The target was 8-oxo-dGTP diphosphatase from Cardiobacteriaceae.

Target sequence: MSQPLSVAAGILMNAQQEVLIAERPQGKAYAGYWEFPGGKIETGESAVDALVREFQEELGIDTAEEHWQVFYCGSRAQEVNLTFLLAQTNLRYSPKGLENQRWKWVSIAELSRYQFPEPNTQMLKKLQEKFLIEKDAL

Starting nanobody, numbered sequentially along its chain: EVQLQASGGGLVQAGGSLRLSCAASRSISYFLAWGWYRQAPGKQRELVASIISSGKTEYPDSVKGRFAISRDNAENTVYLQMNSLKPEDTAVYYCNTQLGFRVSFWGQGTQVTVSS

Computed backbone of the complex, before any changes:
Amino acid sequence: MSQPLSVAAGILMNAQQEVLIAERPQGKAYAGYWEFPGGKIETGESAVDALVREFQEELGIDTAEEHWQVFYCGSRAQEVNLTFLLAQTNLRYSPKGLENQRWKWVSIAELSRYQFPEPNTQMLKKLQEKFLIEKDAL
Amino acid sequence: EVQLQASGGGLVQAGGSLRLSCAASRSISYFLAWGWYRQAPGKQRELVASIISSGKTEYPDSVKGRFAISRDNAENTVYLQMNSLKPEDTAVYYCNTQLGFRVSFWGQGTQVTVSS
């Protein structure tokens, strides 16, 4: 009946290998879980256009100058296409929780201390594998 | 697009029970969450029950122990059992499904009125 929903989410990573995440506010499903900024790709938008808009709407930051590249794609039952884009930035941002949410810069090594919705699990594993070198125990 | 149809509202005396239903227009095999929300006049819409993809449920303290959300995959329907109703539960009740980041669909509301 309808086309699959296309959803984009953004991994904005700074020079200290911290990524910007936001807490789902009280009063919504998944309250207290964390997520990467993002949302539906609207008609006429690219995935990057959607991310720039969502970062501005959610956290009040303008990410238009970033080089967003596809990092991870998932398809859920041919109903939802989820694309994570990654940008590595040297810019300093001052986010604001414009939807009354908390936000944090969190090192990739510490992401396991935070709860994310299950669909993020494989993306998070890939992120750690790419950017975090775990040394074997001596 | 998903269309949701909420029903089962009505007038009930305090201490009574109601069961709300929310039927989806099509099968939904992927979701992050289903939820029931309510909005009383002059108030903001508030979550009263949710069930996430793992089957975990959550309730605010104001309804915990009195309300129960459940899901019937075969009927594409989510229910809200409301027991021990109080006049403070009077509101328009809305169902919602969340399929992705900030991607959700809302049903039209059903009025619940609890008289003393």

All the structures and binding effects here came from computation rather than measurement.

## Step 1: Leu32Arg

Leu32Arg, in the binder's CDR1, was predicted to impair binding severely. The leucine had rested against the target's Tyr30 and Pro119, with a backbone hydrogen bond to that tyrosine. With arginine, no reliable pose emerged. A long, charged side chain probably suited those nonpolar rings poorly, and we kept the starting sequence as the parent.

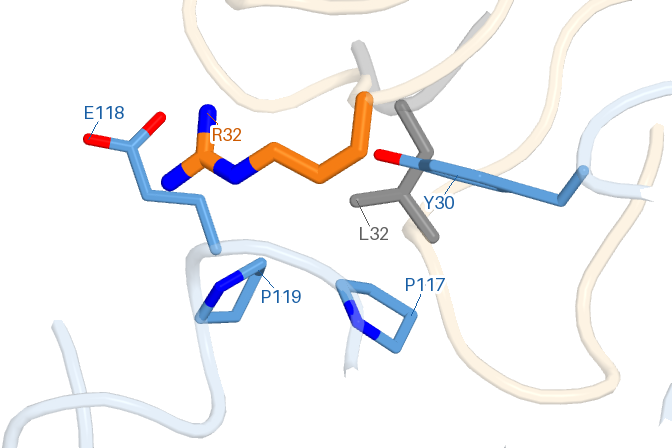
Leu32Arg near the target's Tyr30, Glu118 and Pro119, with the old side chain gray, the new one orange and target residues blue. In every panel, a dashed line is a polar contact in that particular model; the description keeps to bonds found in a majority of the models.

## Step 2: Tyr30Ser + Ser53Ile + Phe101Leu

With Tyr30Ser + Ser53Ile + Phe101Leu, predicted binding was improved. In CDR1, the binder's Tyr30 had leaned on the target's Arg76, Val80 and Pro119, whereas serine hydrogen-bonded to Arg76 and Glu79. In CDR2, Ile53 gave up serine's hydrogen bond to the target's Tyr30 and only grazed the surface.

In CDR3, Phe101 had reached a largely hydrophobic pocket lined by the target's Val7, Ala9, Leu82 and Phe84. Leucine lay instead against Arg24, Tyr30, Glu35 and Pro117. No single edit could be credited, and all three entered the parent sequence.

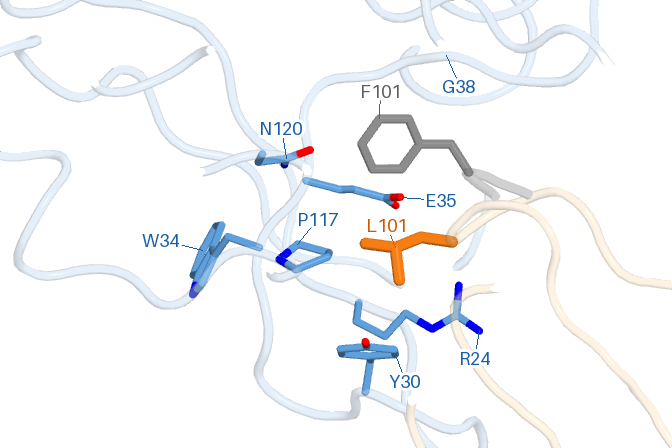
Phe101Leu among the target's Arg24, Tyr30, Glu35 and Pro117.

## Step 3: Ser30Gly

Ser30Gly left predicted binding essentially unchanged. Glycine lost the serine side chain's hydrogen bonds to the target's Arg76 and Glu79, but its backbone still bonded to both. This suggested that the main chain did much of the work here. Serine stayed.

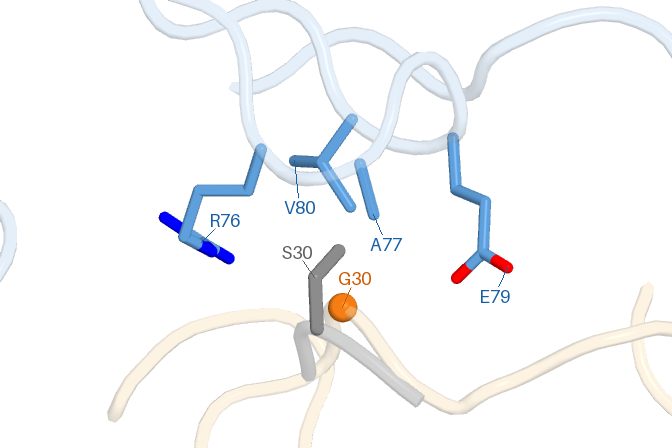
Ser30Gly beside the target's Arg76, Glu79 and Val80.

## Step 4: Phe105Tyr

Phe105Tyr, in CDR3, came out about level in the prediction. Phenylalanine had touched the target's Leu5, while tyrosine, with its added hydroxyl, hydrogen-bonded to Lys40. The nonpolar and polar contacts appeared to be of similar value, so we retained phenylalanine.

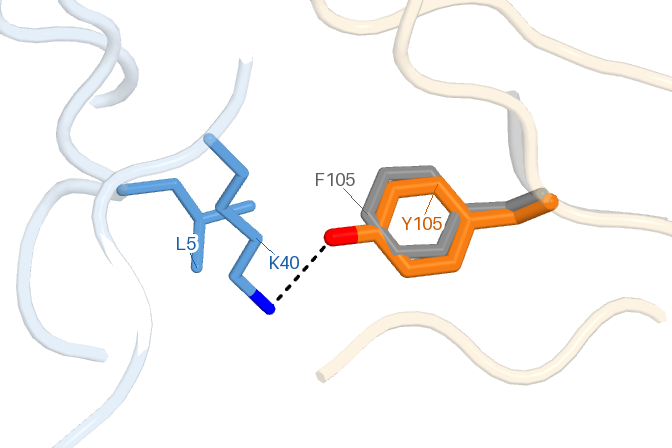
Phe105Tyr with the target's Leu5 and Lys40.

## Step 5: Ile28His

Ile28His made no appreciable difference to predicted binding. This CDR1 isoleucine had only brushed the target's Glu79, and histidine found no lasting partner. The position seemed peripheral to the interface, and the edit was not carried forward.

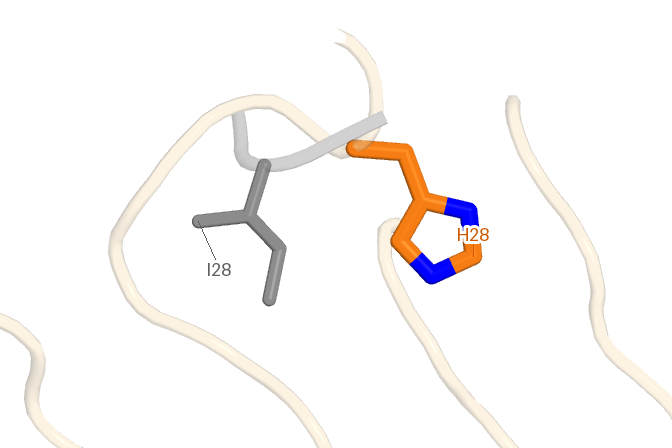
Ile28His, with the old binder laid onto the new pose and no target residue near enough to draw.

## Step 6: Ser27His + Ser54Arg + Leu99Tyr

Ser27His + Ser54Arg + Leu99Tyr came out far behind in the prediction. His27, in CDR1, still touched the target's Glu79 but lacked serine's hydrogen bond to it. Arg54, in CDR2, turned a glancing contact with the target's Glu118 into a salt bridge.

In CDR3, Leu99 had nestled against the target's Leu5, Val7 and Val80 while its backbone bonded to Arg76. Tyrosine kept the valines and reached Leu82, but lost Leu5 and that bond. The blame could not be divided, though the new salt bridge evidently did not rescue the combination. We dropped all three.

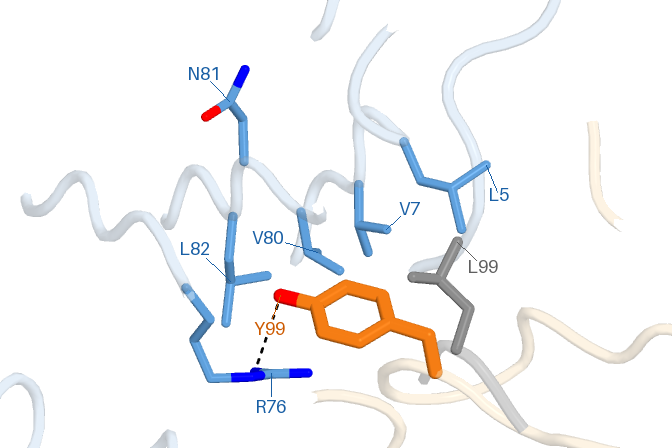
Leu99Tyr amid the target's Leu5, Val7, Arg76, Val80 and Leu82.

## Step 7: Arg102Lys

Arg102Lys, in CDR3, was expected to give a weaker binder. Arginine had formed salt bridges with the target's Glu54, Glu58 and Glu99. Lysine kept the latter two and exchanged Glu54 for Glu35, while the binder's Ser27 lost its hold on Glu79. Since the charge was conserved, arginine's broad guanidinium group may simply have fitted this acidic cluster better. It remained in the parent sequence.

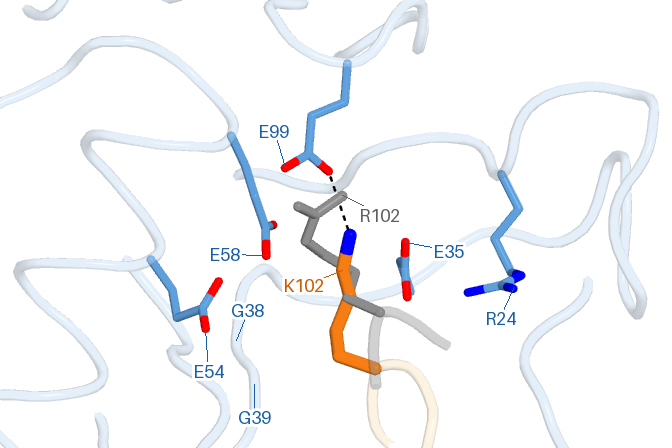
Arg102Lys among the target's Glu35, Glu54, Glu58 and Glu99.

## Step 8: Leu99Phe

Predicted binding was reduced by Leu99Phe. Like tyrosine before it, phenylalanine touched the target's Val7 and Val80 but lost both Leu5 and the backbone hydrogen bond to Arg76. With this edit made alone, we could infer that a rigid ring fitted the patch less well than leucine, which we kept.

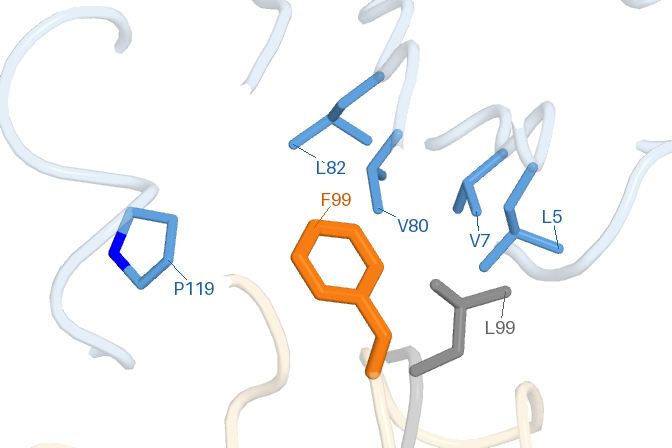
Leu99Phe next to the target's Leu5, Val7 and Val80.

## Step 9: Ile52Val

For Ile52Val, in CDR2, predicted binding was about the same. Both branched side chains lay against the target's Tyr30, so isoleucine's extra carbon apparently added little. The parent sequence stood.

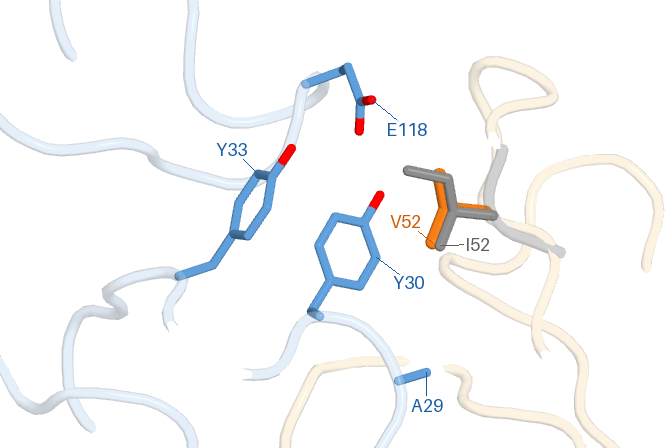
Ile52Val near the target's Ala29, Tyr30 and Tyr33.

## Step 10: Ile28Leu + Ser50Asp + Leu101Trp

Ile28Leu + Ser50Asp + Leu101Trp was expected to be a much weaker binder. Leu28 made no persistent contact. Asp50, in CDR2, touched the target's Ala29 as serine had, but placed a charge beside that nonpolar residue.

Trp101 left leucine's site by the target's Arg24, Tyr30 and Pro117 for the pocket that phenylalanine had once occupied, adding hydrogen bonds to Glu35, Phe36 and Gly39. Extensive contact was thus no guarantee of a favorable prediction. Either the aspartate or the tryptophan could plausibly have been costly, and none of the edits was retained.

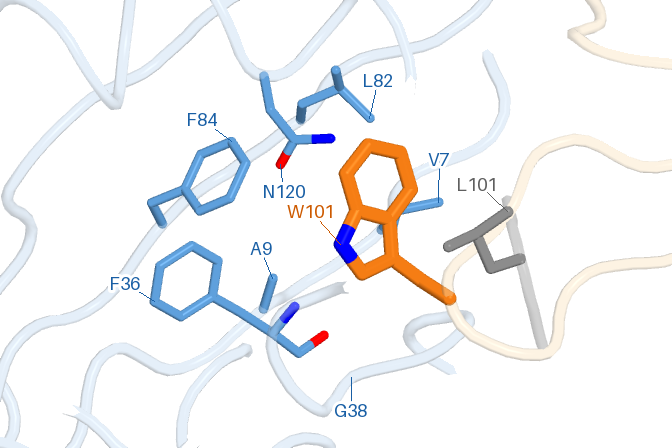
Leu101Trp with the target's Val7, Ala9, Phe36, Leu82 and Phe84.

## Step 11: Leu101Arg

Leu101Arg was predicted to impair binding. Arginine formed salt bridges with the target's Glu35, Glu58 and Glu99, but abandoned leucine's contacts with Tyr30 and Pro117. The binder's Leu32 also lost its backbone bond to that tyrosine. The binder's Arg102 had already engaged those glutamates, so a second cation perhaps added too little to repay the lost packing. We stayed with leucine.

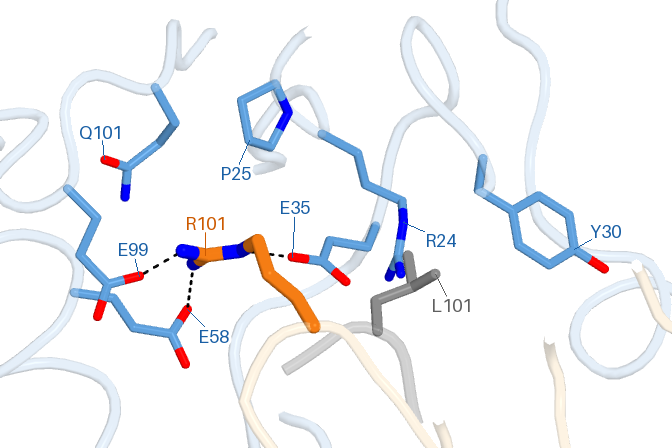
Leu101Arg near the target's Arg24, Tyr30, Glu35, Glu58 and Glu99.

## Step 12: Gly100Asp

Gly100Asp, in CDR3, came out ahead in the prediction. Glycine had had no consistent partner, whereas aspartate touched the target's Val7, a pairing that hardly explained the gain. Elsewhere, the binder's Arg26 left the target's N-terminus for a salt bridge with Glu79, Leu32 gained contact with Arg76, and Leu99 with Glu79. Replacing a flexible glycine may have steadied the loop and adjusted how the binder sat. Asp100 joined the parent sequence.

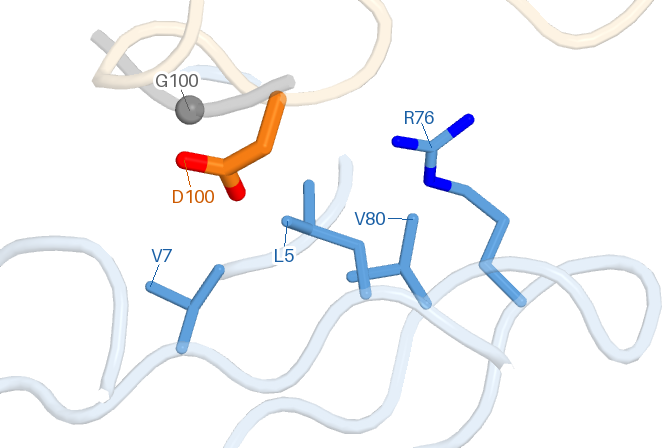
Gly100Asp beside the target's Leu5, Val7, Arg76 and Val80.

## Step 13: Arg26Ser + Leu99Met + Leu101Met

With Arg26Ser + Leu99Met + Leu101Met, predicted binding was reduced. Ser26, in CDR1, could not replace arginine's salt bridge to the target's Glu79, and the binder's Ser30 lost its hydrogen bond to the same residue. Both methionines preserved the leucines' contacts, and the binder's Asp100 even gained a salt bridge with the target's Arg76. The looser grip on Glu79 was a plausible cause, although the methionines' flexibility could also have mattered. We set this variant aside.

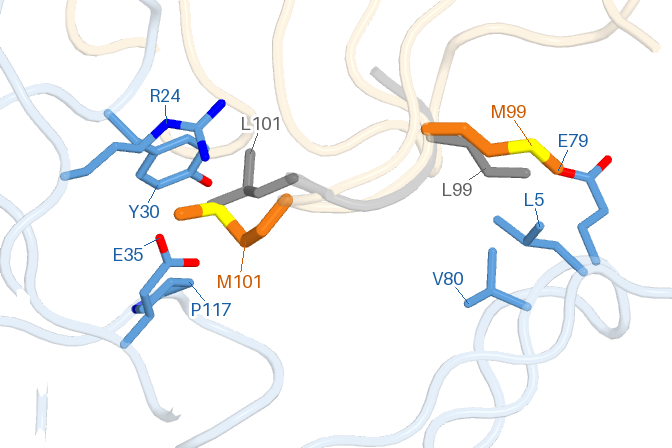
Leu99Met and Leu101Met with the target's Leu5, Arg24, Tyr30, Val80 and Pro117.

## Step 14: Phe31Leu

Phe31Leu, in CDR1, had no clear effect on predicted binding. Phenylalanine had only skimmed the target's Arg76 and Glu79, and leucine made no stable contact. Neighboring binder residues gained some contacts and lost others, apparently in balance. Phenylalanine remained.

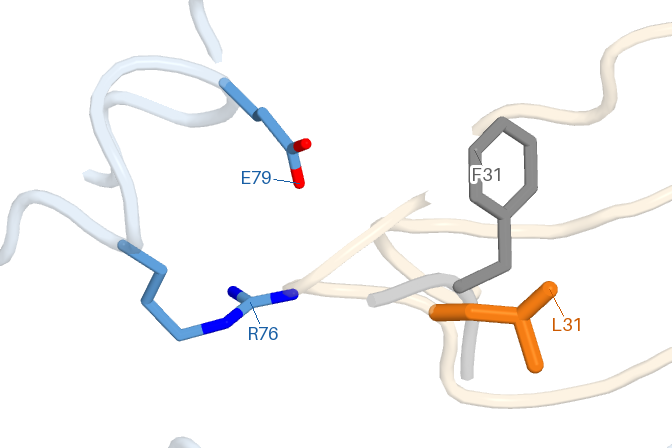
Phe31Leu near the target's Arg76 and Glu79.

## Step 15: Leu101Tyr

Leu101Tyr was expected to make a weaker binder. Tyrosine turned toward the target's Val7, Ala9 and Phe36, giving up leucine's packing against Tyr30 and Pro117. The pose shifted, and the binder's Arg26 lost its salt bridge to Glu79. Phenylalanine and tryptophan had entered the same pocket, and each ring belonged to a design that trailed its leucine counterpart. Filling that pocket may have cost better contacts elsewhere, and we kept leucine.

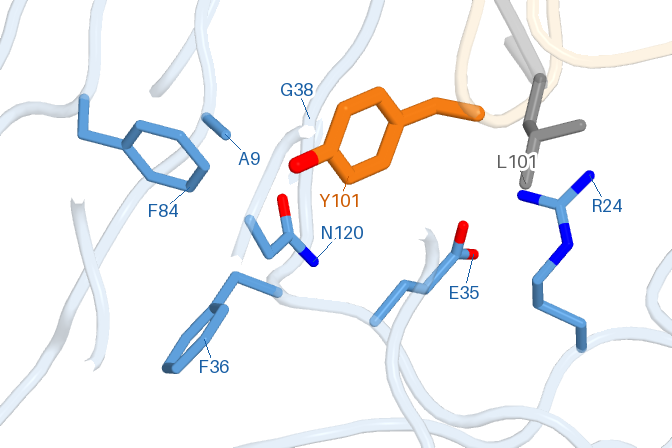
Leu101Tyr among the target's Ala9, Arg24, Glu35, Phe36 and Phe84.

## Step 16: Leu32Phe

Leu32Phe came out behind in the prediction. Leucine had fitted against the target's Tyr30, Arg76 and Pro119, while phenylalanine kept only Tyr30 of these and moved toward Tyr33 and Pro117. The pose changed, separating the binder's Arg26 from Glu79 and its framework Leu47 from Gly27 and Lys28. Taken with the arginine result, this suggested a site with little room beyond a leucine. The edit was not adopted.

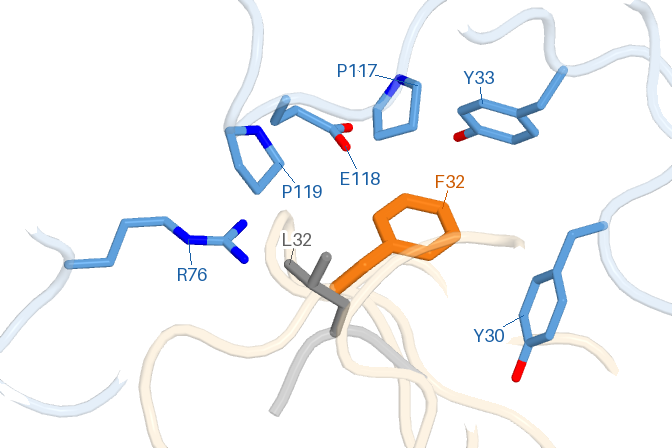
Leu32Phe with the target's Tyr30, Tyr33, Arg76, Pro117 and Pro119.

## What the predictions favored

The best design carried Tyr30Ser + Ser53Ile + Gly100Asp + Phe101Leu. It was expected to be a much stronger binder than the starting nanobody, and its interface was modelled with confidence.

Final sequence: EVQLQASGGGLVQAGGSLRLSCAASRSISSFLAWGWYRQAPGKQRELVASIIISGKTEYPDSVKGRFAISRDNAENTVYLQMNSLKPEDTAVYYCNTQLDLRVSFWGQGTQVTVSS

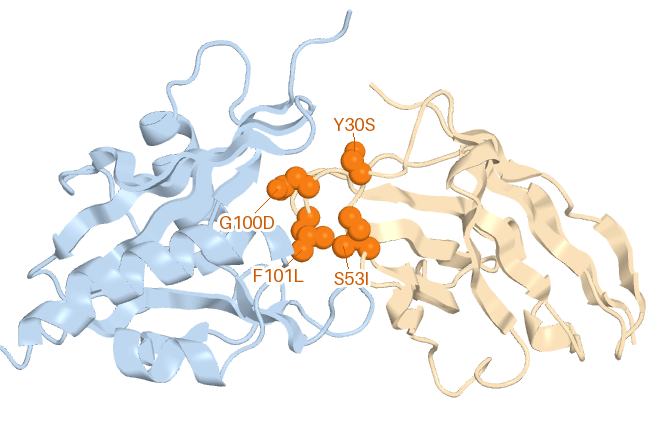
The whole final complex, with the target pale blue, the binder pale orange and side chains differing from the start as orange spheres.

The predictions favored medium-sized aliphatic side chains at the heart of the interface: binder Leu32 against the target's Tyr30 and Pro119, Leu99 against Leu5 and Val80, and Leu101 against Arg24, Tyr30 and Pro117. Around them, they preferred arginine to lysine at binder position 102, facing the target's glutamates, and aspartate to glycine at 100. The best design also held the target's Arg76 and Glu79 through the backbone of a small residue at 30, with Arg26 adding a salt bridge to Glu79. Binder positions 28, 31, 52 and 105 tolerated the replacements tried.

The things to avoid, by these predictions, were aromatic rings at binder positions 32, 99 and 101, and arginine at 32 or 101. Extra salt bridges or deeper burial did not pay off when they displaced the packing those leucines provided.